The target was a metalloregulator ArsR/SmtB family transcription factor from an Omnitrophica bacterium.

Target sequence: MKIKKARQILKSFADDTRLRIINLLNKQELNVTELCEVLQSNQSNVSKHLARLRLTGVVGDKREGLNVYYCLMKPNNKAHQELLNSITVGLADLETFKRDLEMLKELKKSAKTKVTRKGSDKK

Starting binder sequence: SLLWRLYKIAKNAKNKDEARSKIRKAIRKHVKKSGEDLEEIIVAAEDFLLNYNDGIEFESEEEMEKKFRSFLKDQLELDDDDVEDILKALV

Modelled complex:
Amino acid sequence: MKIKKARQILKSFADDTRLRIINLLNKQELNVTELCEVLQSNQSNVSKHLARLRLTGVVGDKREGLNVYYCLMKPNNKAHQELLNSITVGLADLETFKRDLEMLKELKKSAKTKVTRKGSDKK
Amino acid sequence: SLLWRLYKIAKNAKNKDEARSKIRKAIRKHVKKSGEDLEEIIVAAEDFLLNYNDGIEFESEEEMEKKFRSFLKDQLELDDDDVEDILKALV
Repeated sequence: MKIKKARQILKSFADDTRLRIINLLNKQELNVTELCEVLQSNQSNVSKHLARLRLTGVVGDKREGLNVYYCLMKPNNKAHQELLNSITVGLADLETFKRDLEMLKELKKSAKTKVTRKGSDKK
Repeated sequence: SLLWRLYKIAKNAKNKDEARSKIRKAIRKHVKKSGEDLEEIIVAAEDFLLNYNDGIEFESEEEMEKKFRSFLKDQLELDDDDVEDILKALV
């Protein structure tokens, strides 16, 4: 990894919202709407932070038809992997991260319940 | 510029999926970089054209390039050298 890339990755970590996005995407793939709901932030702000993380290769996206889901990229070198681990493992006990994961769990529980009710029209 | 051609591709695409695919293909064809450097350029162009300026029409190539520089510097908070590296590839 070149020093320029290392600097860009580290600078992308230096923001509360981007740290929270990394923690959430470490748990599961999410679209921008789900990220907005957990983060309590607007789509413009979240999209800006996703763009910053995508630029460094920390975050990627996956396309499933009209839907776009964001994910953590698997690092292609050990140095990138260790930098990412400093957040996903080293900071796992942060109160903010725990609260975000609890909110994500509640969001997914609520969405699963709504899908079950809507899916009951199948015969 | 390559970026201006990518803007026209995005504008004429039937959806963002098609626009993204065509943008990636065009950048891979015309930009003489590889690996992480190439992906950085692709991602910057995609986010600017499809997310940051969704639905916005530029009056001129010069206006678009000025706004792209501001996007890289102000929204993505890149250092000046990093901004210039991306601009050199696309402008």

All structures and substitution effects described here were computed predictions, not measurements.

The first mutant changed the binder's R to Q at position 20 and V to Q at position 43, and it ranked level with the starting design. Q20 gave up a salt bridge to target D61 but also removed a positive charge from beside target R54 and R63, effects that may have cancelled. Q43 lay against target R54 and L55, as valine had. The starting design remained the incumbent.

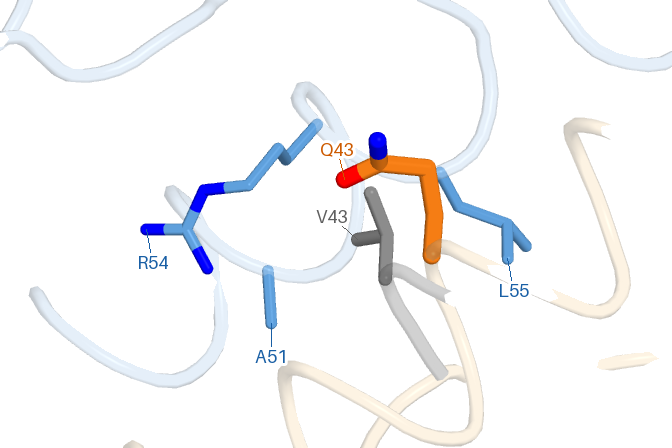
V to Q at binder position 43, with the old side chain in gray, the new one in orange and target A51, R54 and L55 in blue. Each close-up shows one of several predicted models, with close polar atoms joined by dashes; the discussion ignores those that don't recur across predictions.

With D to Y at position 37 and L to F at position 76, predicted binding was weaker. Y37 settled against target K4, whereas the aspartate had grazed K2. F76 kept leucine's contacts with target A51, R52 and L55, while binder R20 lost its salt bridge to target D61. The aromatic rings may have shifted the fit, and neither was kept.

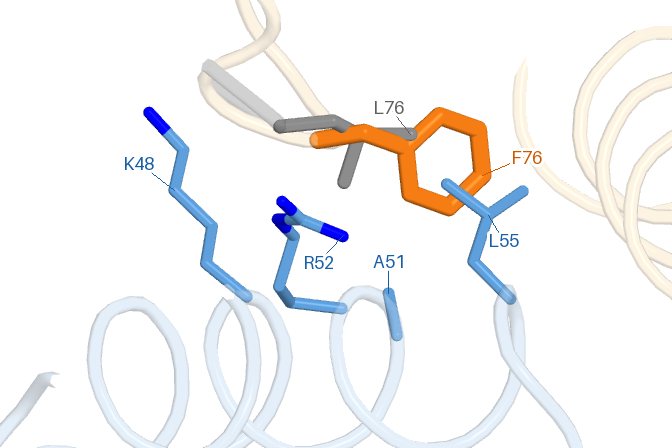
L to F at binder position 76, with target K48, A51, R52 and L55.

Substituting K to Q at position 16 and E to I at position 18 was expected to reduce affinity sharply. The mutant could not be placed reliably on the target and was dropped. The old contacts did not explain this: in the binder's second helix, K16 had only brushed target R63, and E18 had no consistent partner.

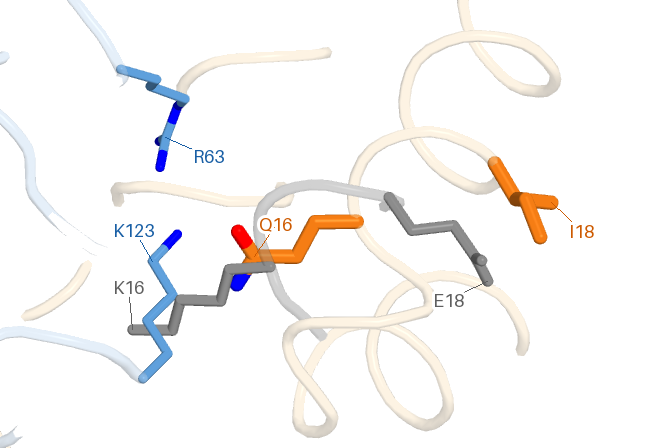
K to Q at binder position 16 and E to I at position 18, with target R63 and K123.

A mutant with E to Q at position 40 and A to D at position 89 outperformed the incumbent in silico and replaced it. Q40, in the third helix, still rested on target L55 and added a hydrogen bond to target Q8. Binder L78, D82 and I86 also gained packing against target R52, Q8 and L55, respectively. A neutral amide plausibly suited this partly nonpolar spot, although D89, which had no lasting contact, could have helped by adding negative charge opposite a basic surface.

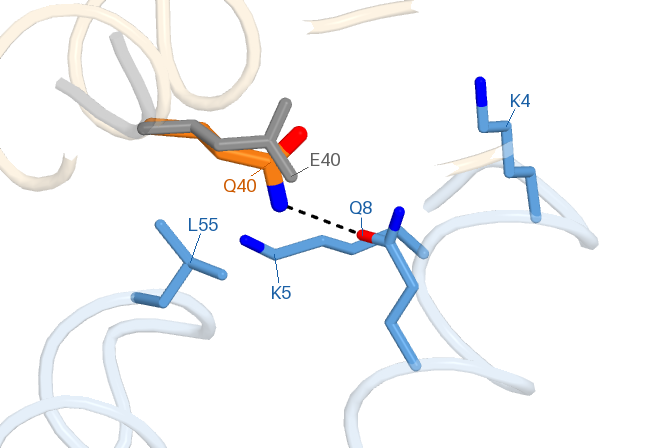
E to Q at binder position 40, with target K4, K5, Q8 and L55.

Changing D to E at position 47 and L to N at position 78 left predicted binding about the same, so the incumbent stayed. E47 kept the salt bridge to target R54 and also packed against that residue. The polar N78 let go of target R52 and L55, and binder L76 lost its hold on target A51 and R52. A gain at one site may have masked a loss at the other.

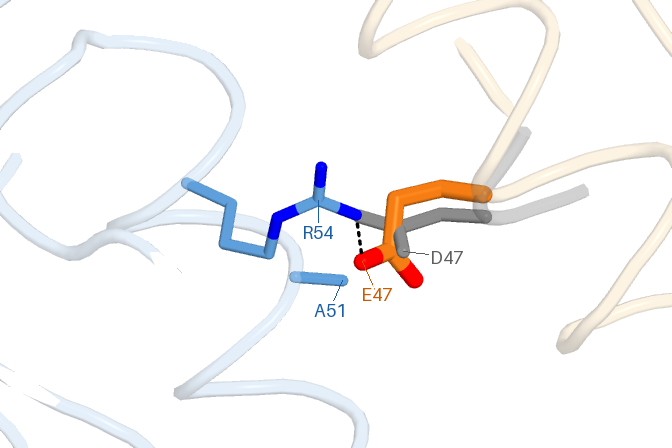
D to E at binder position 47, with target A51 and R54.

The mutant carrying Q to M at position 40 and D to M at position 85 ranked lower and was set aside. M40 still covered target L55 but lacked the hydrogen bond to Q8. M85 lost the salt bridge to target K4, and binder D47 lost its own to target R54. These polar losses probably accounted for the decline.

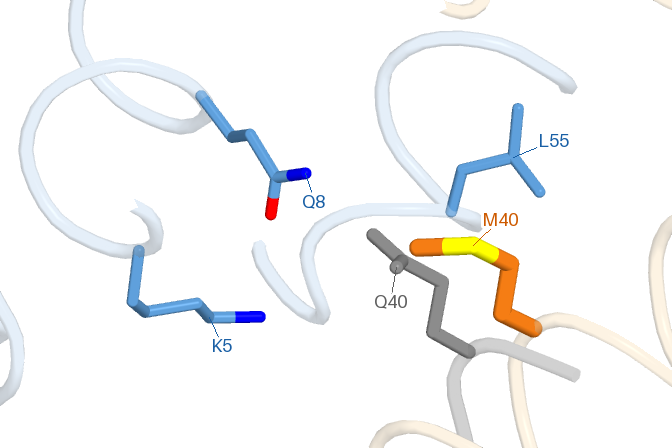
Q to M at binder position 40, with target K5, Q8 and L55.

Together, L to T at position 76 and L to R at position 78 gave what was expected to be a much weaker binder, which was discarded. No dependable bound structure emerged. The two leucines, in the fourth helix and the following loop, had covered target A51, R52 and L55. Shrinking one and placing a positive charge near target R52 with the other likely disrupted this nonpolar patch.

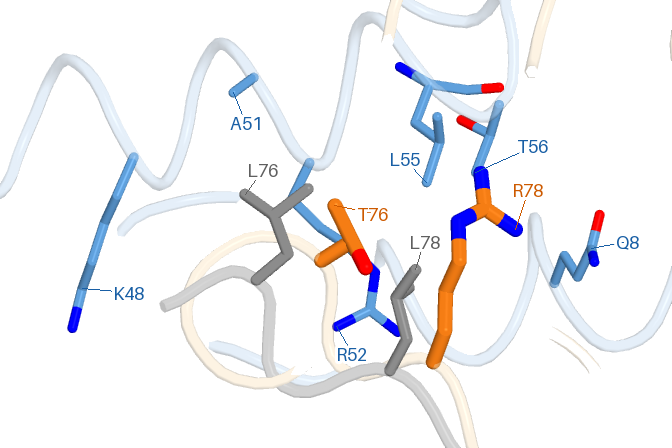
L to T at binder position 76 and L to R at position 78, overlaid on the earlier design's pose, with target A51, R52 and L55.

Substituting L to W at position 76 and D to L at position 82 yielded a mutant that underperformed in silico and was not retained. The binder sat in a different pose, with W76 against target K48, A51 and L55. L82 could form neither the aspartate's salt bridge to target R7 nor its hydrogen bond to Q8. The added bulk, the lost polar anchor or both could have been responsible.

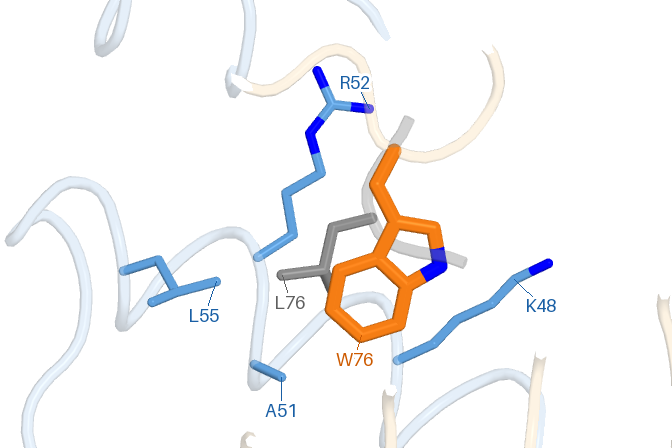
L to W at binder position 76, with target K48, A51, R52 and L55.

The pairing of N to G at position 53 and L to I at position 78 was expected to enhance affinity, and this mutant became the incumbent. I78 packed against target R52 and L55 as leucine had, and position 53 made no persistent contact before or after. Binder Q40 gained a hydrogen bond to the backbone of target L55, and binder L76 traded packing on target R52 for K48. The benefit seemed to involve a small repositioning that could not be assigned to either substitution.

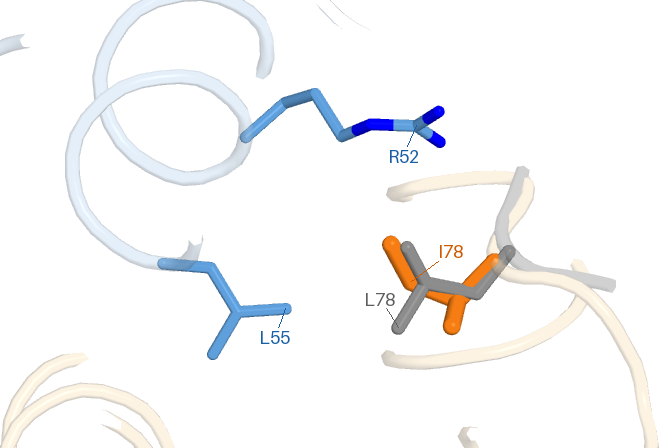
L to I at binder position 78, with target R52 and L55.

Predicted binding was stronger with D to E at position 47 alone, which was carried into the new incumbent. Both acids packed on target A51 and formed a salt bridge with R54, so no new contact explained the gain. Glutamate's extra methylene may have let it reach the arginine with better geometry. The result also suggested that N78 had offset this benefit earlier.

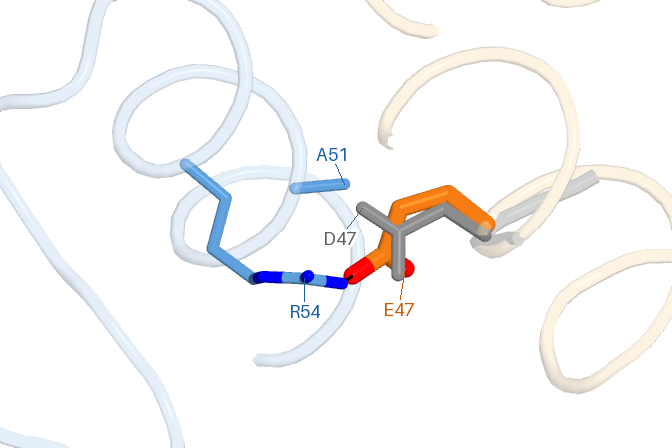
D to E at binder position 47, with target A51 and R54.

A single substitution, Q to R at position 40, ranked far lower and was rejected. R40 still lay on target L55 but lost both of glutamine's hydrogen bonds, to target Q8 and the L55 backbone. It also brought positive charge toward a lysine-rich target helix. Together with the glutamate and methionine results, this pointed to a preference for a neutral side chain that could form hydrogen bonds.

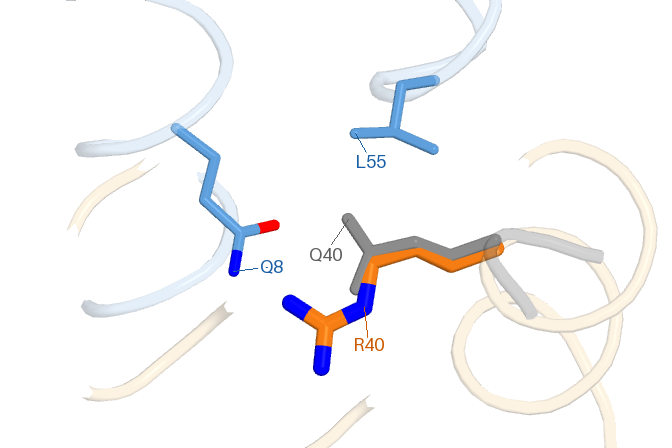
Q to R at binder position 40, with target Q8 and L55.

Neither a gain nor a loss in affinity was predicted for D to E at position 37 with E to S at position 77, and the incumbent held. E37 only skimmed target K2, with which aspartate had formed a salt bridge, so that pairing appeared dispensable. S77 preserved the hydrogen bond to target R52, which came from the binder's backbone.

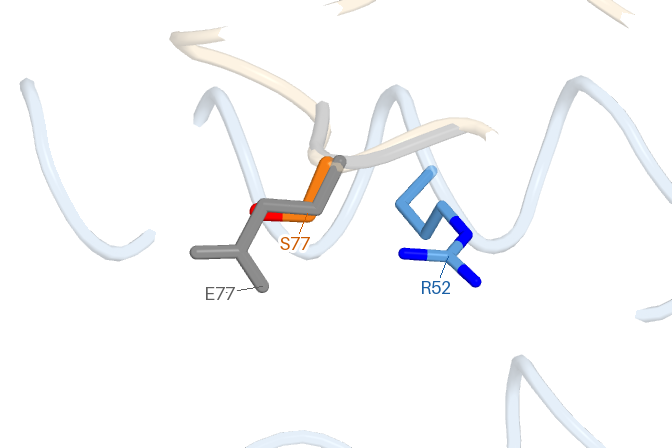
E to S at binder position 77, with target R52.

The mutant with E to M at position 36 and E back to D at position 47 underperformed badly in silico and went no further. M36 made only glancing contact with target K5, T56 and G57, whereas glutamate had packed on K5. D47 kept the salt bridge to target R54 but undid an earlier improvement. Removing an acid beside the target lysine may have added to the cost.

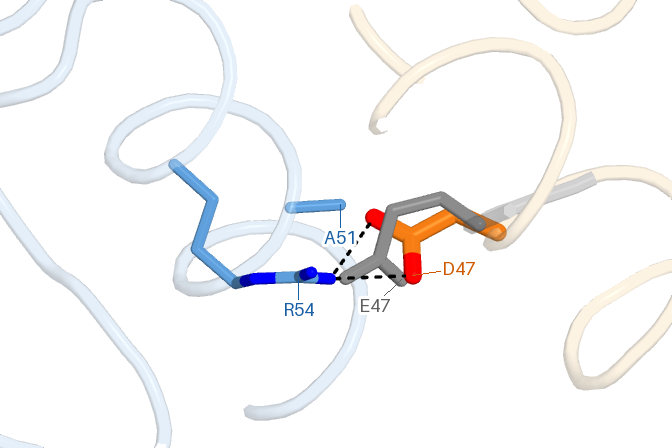
E to D at binder position 47, with target A51 and R54.

Substituting Q to N at position 75 and D to E at position 85 made little difference to the ranking, and neither was adopted. Both amides at position 75 barely reached target K48. E85, in the fifth helix, kept its charge but lost the salt bridge to target K4, suggesting that this particular bridge contributed little.

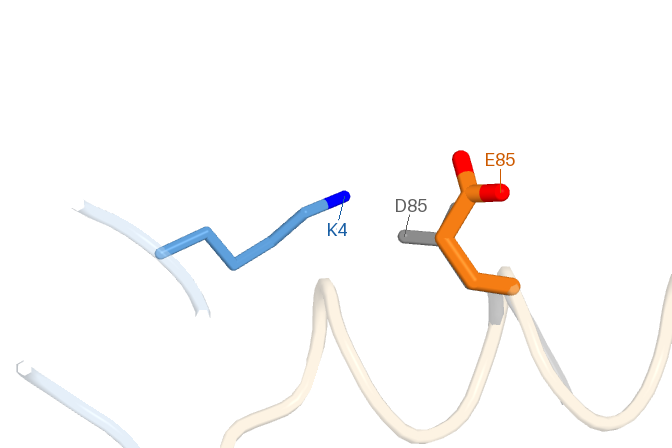
D to E at binder position 85, with target K4.

Reversing a charge, E to K at position 77, was expected to leave affinity essentially unchanged, and the incumbent stood. K77 kept the backbone hydrogen bond to target R52. As with serine, the main chain appeared to matter more than the side chain at this loop position.

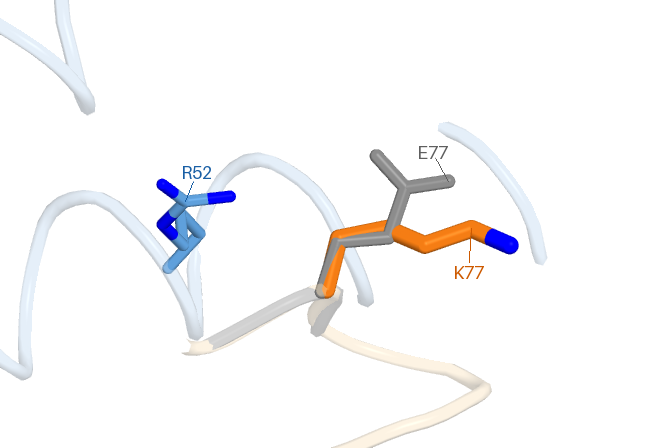
E to K at binder position 77, with target R52.

I to S at position 86 produced what was expected to be a weaker binder, so isoleucine stayed. I86 had touched target L55 only lightly. With S86, however, that contact vanished and binder Q40 lost both hydrogen bonds to the target. The isoleucine probably supported the packing that held Q40 in place.

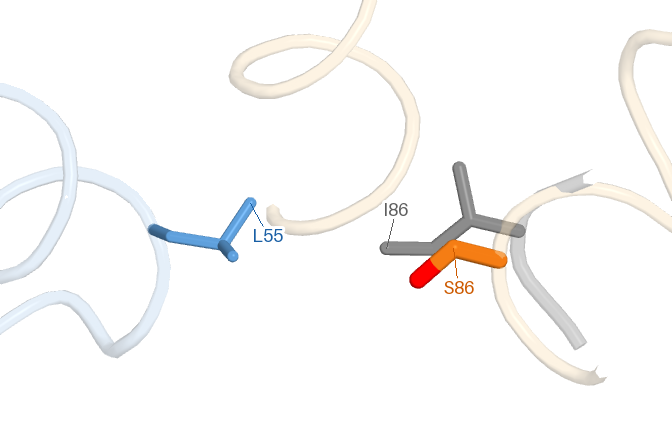
I to S at binder position 86, with target L55.

Reverting I to L at position 78 performed on par with the incumbent in silico and was not carried forward. Either side chain packed against target R52 and L55. This hinted that the earlier gain owed more to G53, perhaps through the binder's own conformation, than to isoleucine.

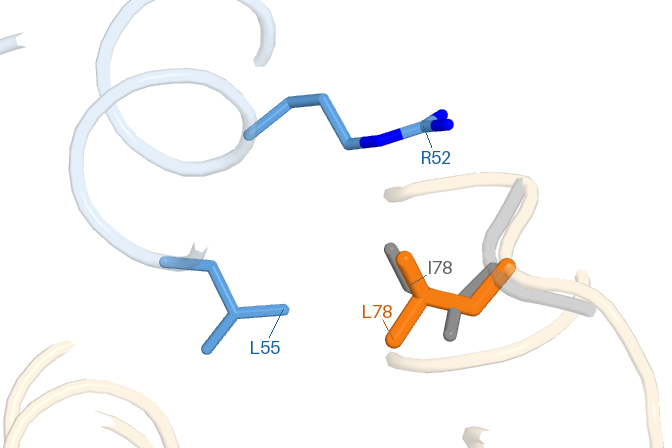
I to L at binder position 78, with target R52 and L55.

The best design overall combined E to Q at position 40, D to E at position 47, N to G at position 53, L to I at position 78 and A to D at position 89. It ranked far higher than the starting design, and its interface was predicted with confidence.

Final binder sequence: SLLWRLYKIAKNAKNKDEARSKIRKAIRKHVKKSGEDLEQIIVAAEEFLLNYGDGIEFESEEEMEKKFRSFLKDQLEIDDDDVEDILKDLV

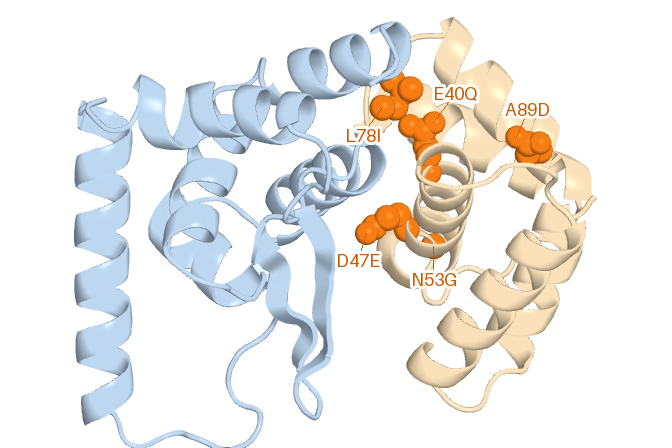
The whole final complex, with the target in pale blue, the binder in pale orange and the side chains that differ from the start as orange spheres.

For this target, the predictions favored a nonpolar patch ringed by acidic and neutral polar side chains. Binder L76 and either isoleucine or leucine at position 78 covered target A51, R52 and L55, with I86 apparently supporting the fit. Position 40 did best with glutamine, hydrogen-bonded to target Q8 and the L55 backbone, and position 47 with glutamate, paired with target R54. Binder E36, D79 and D82 met target K5, R7, Q8 and K11, though their individual contributions were not isolated. Position 77 tolerated varied side chains.

The clearest substitutions to avoid were arginine at position 40 and serine at position 86. Paired substitutions also argued, less directly, against aromatic residues at position 76, polar replacement of positions 76 and 78 together, nonpolar replacement of the interface acids, and changing K16 and E18 at once.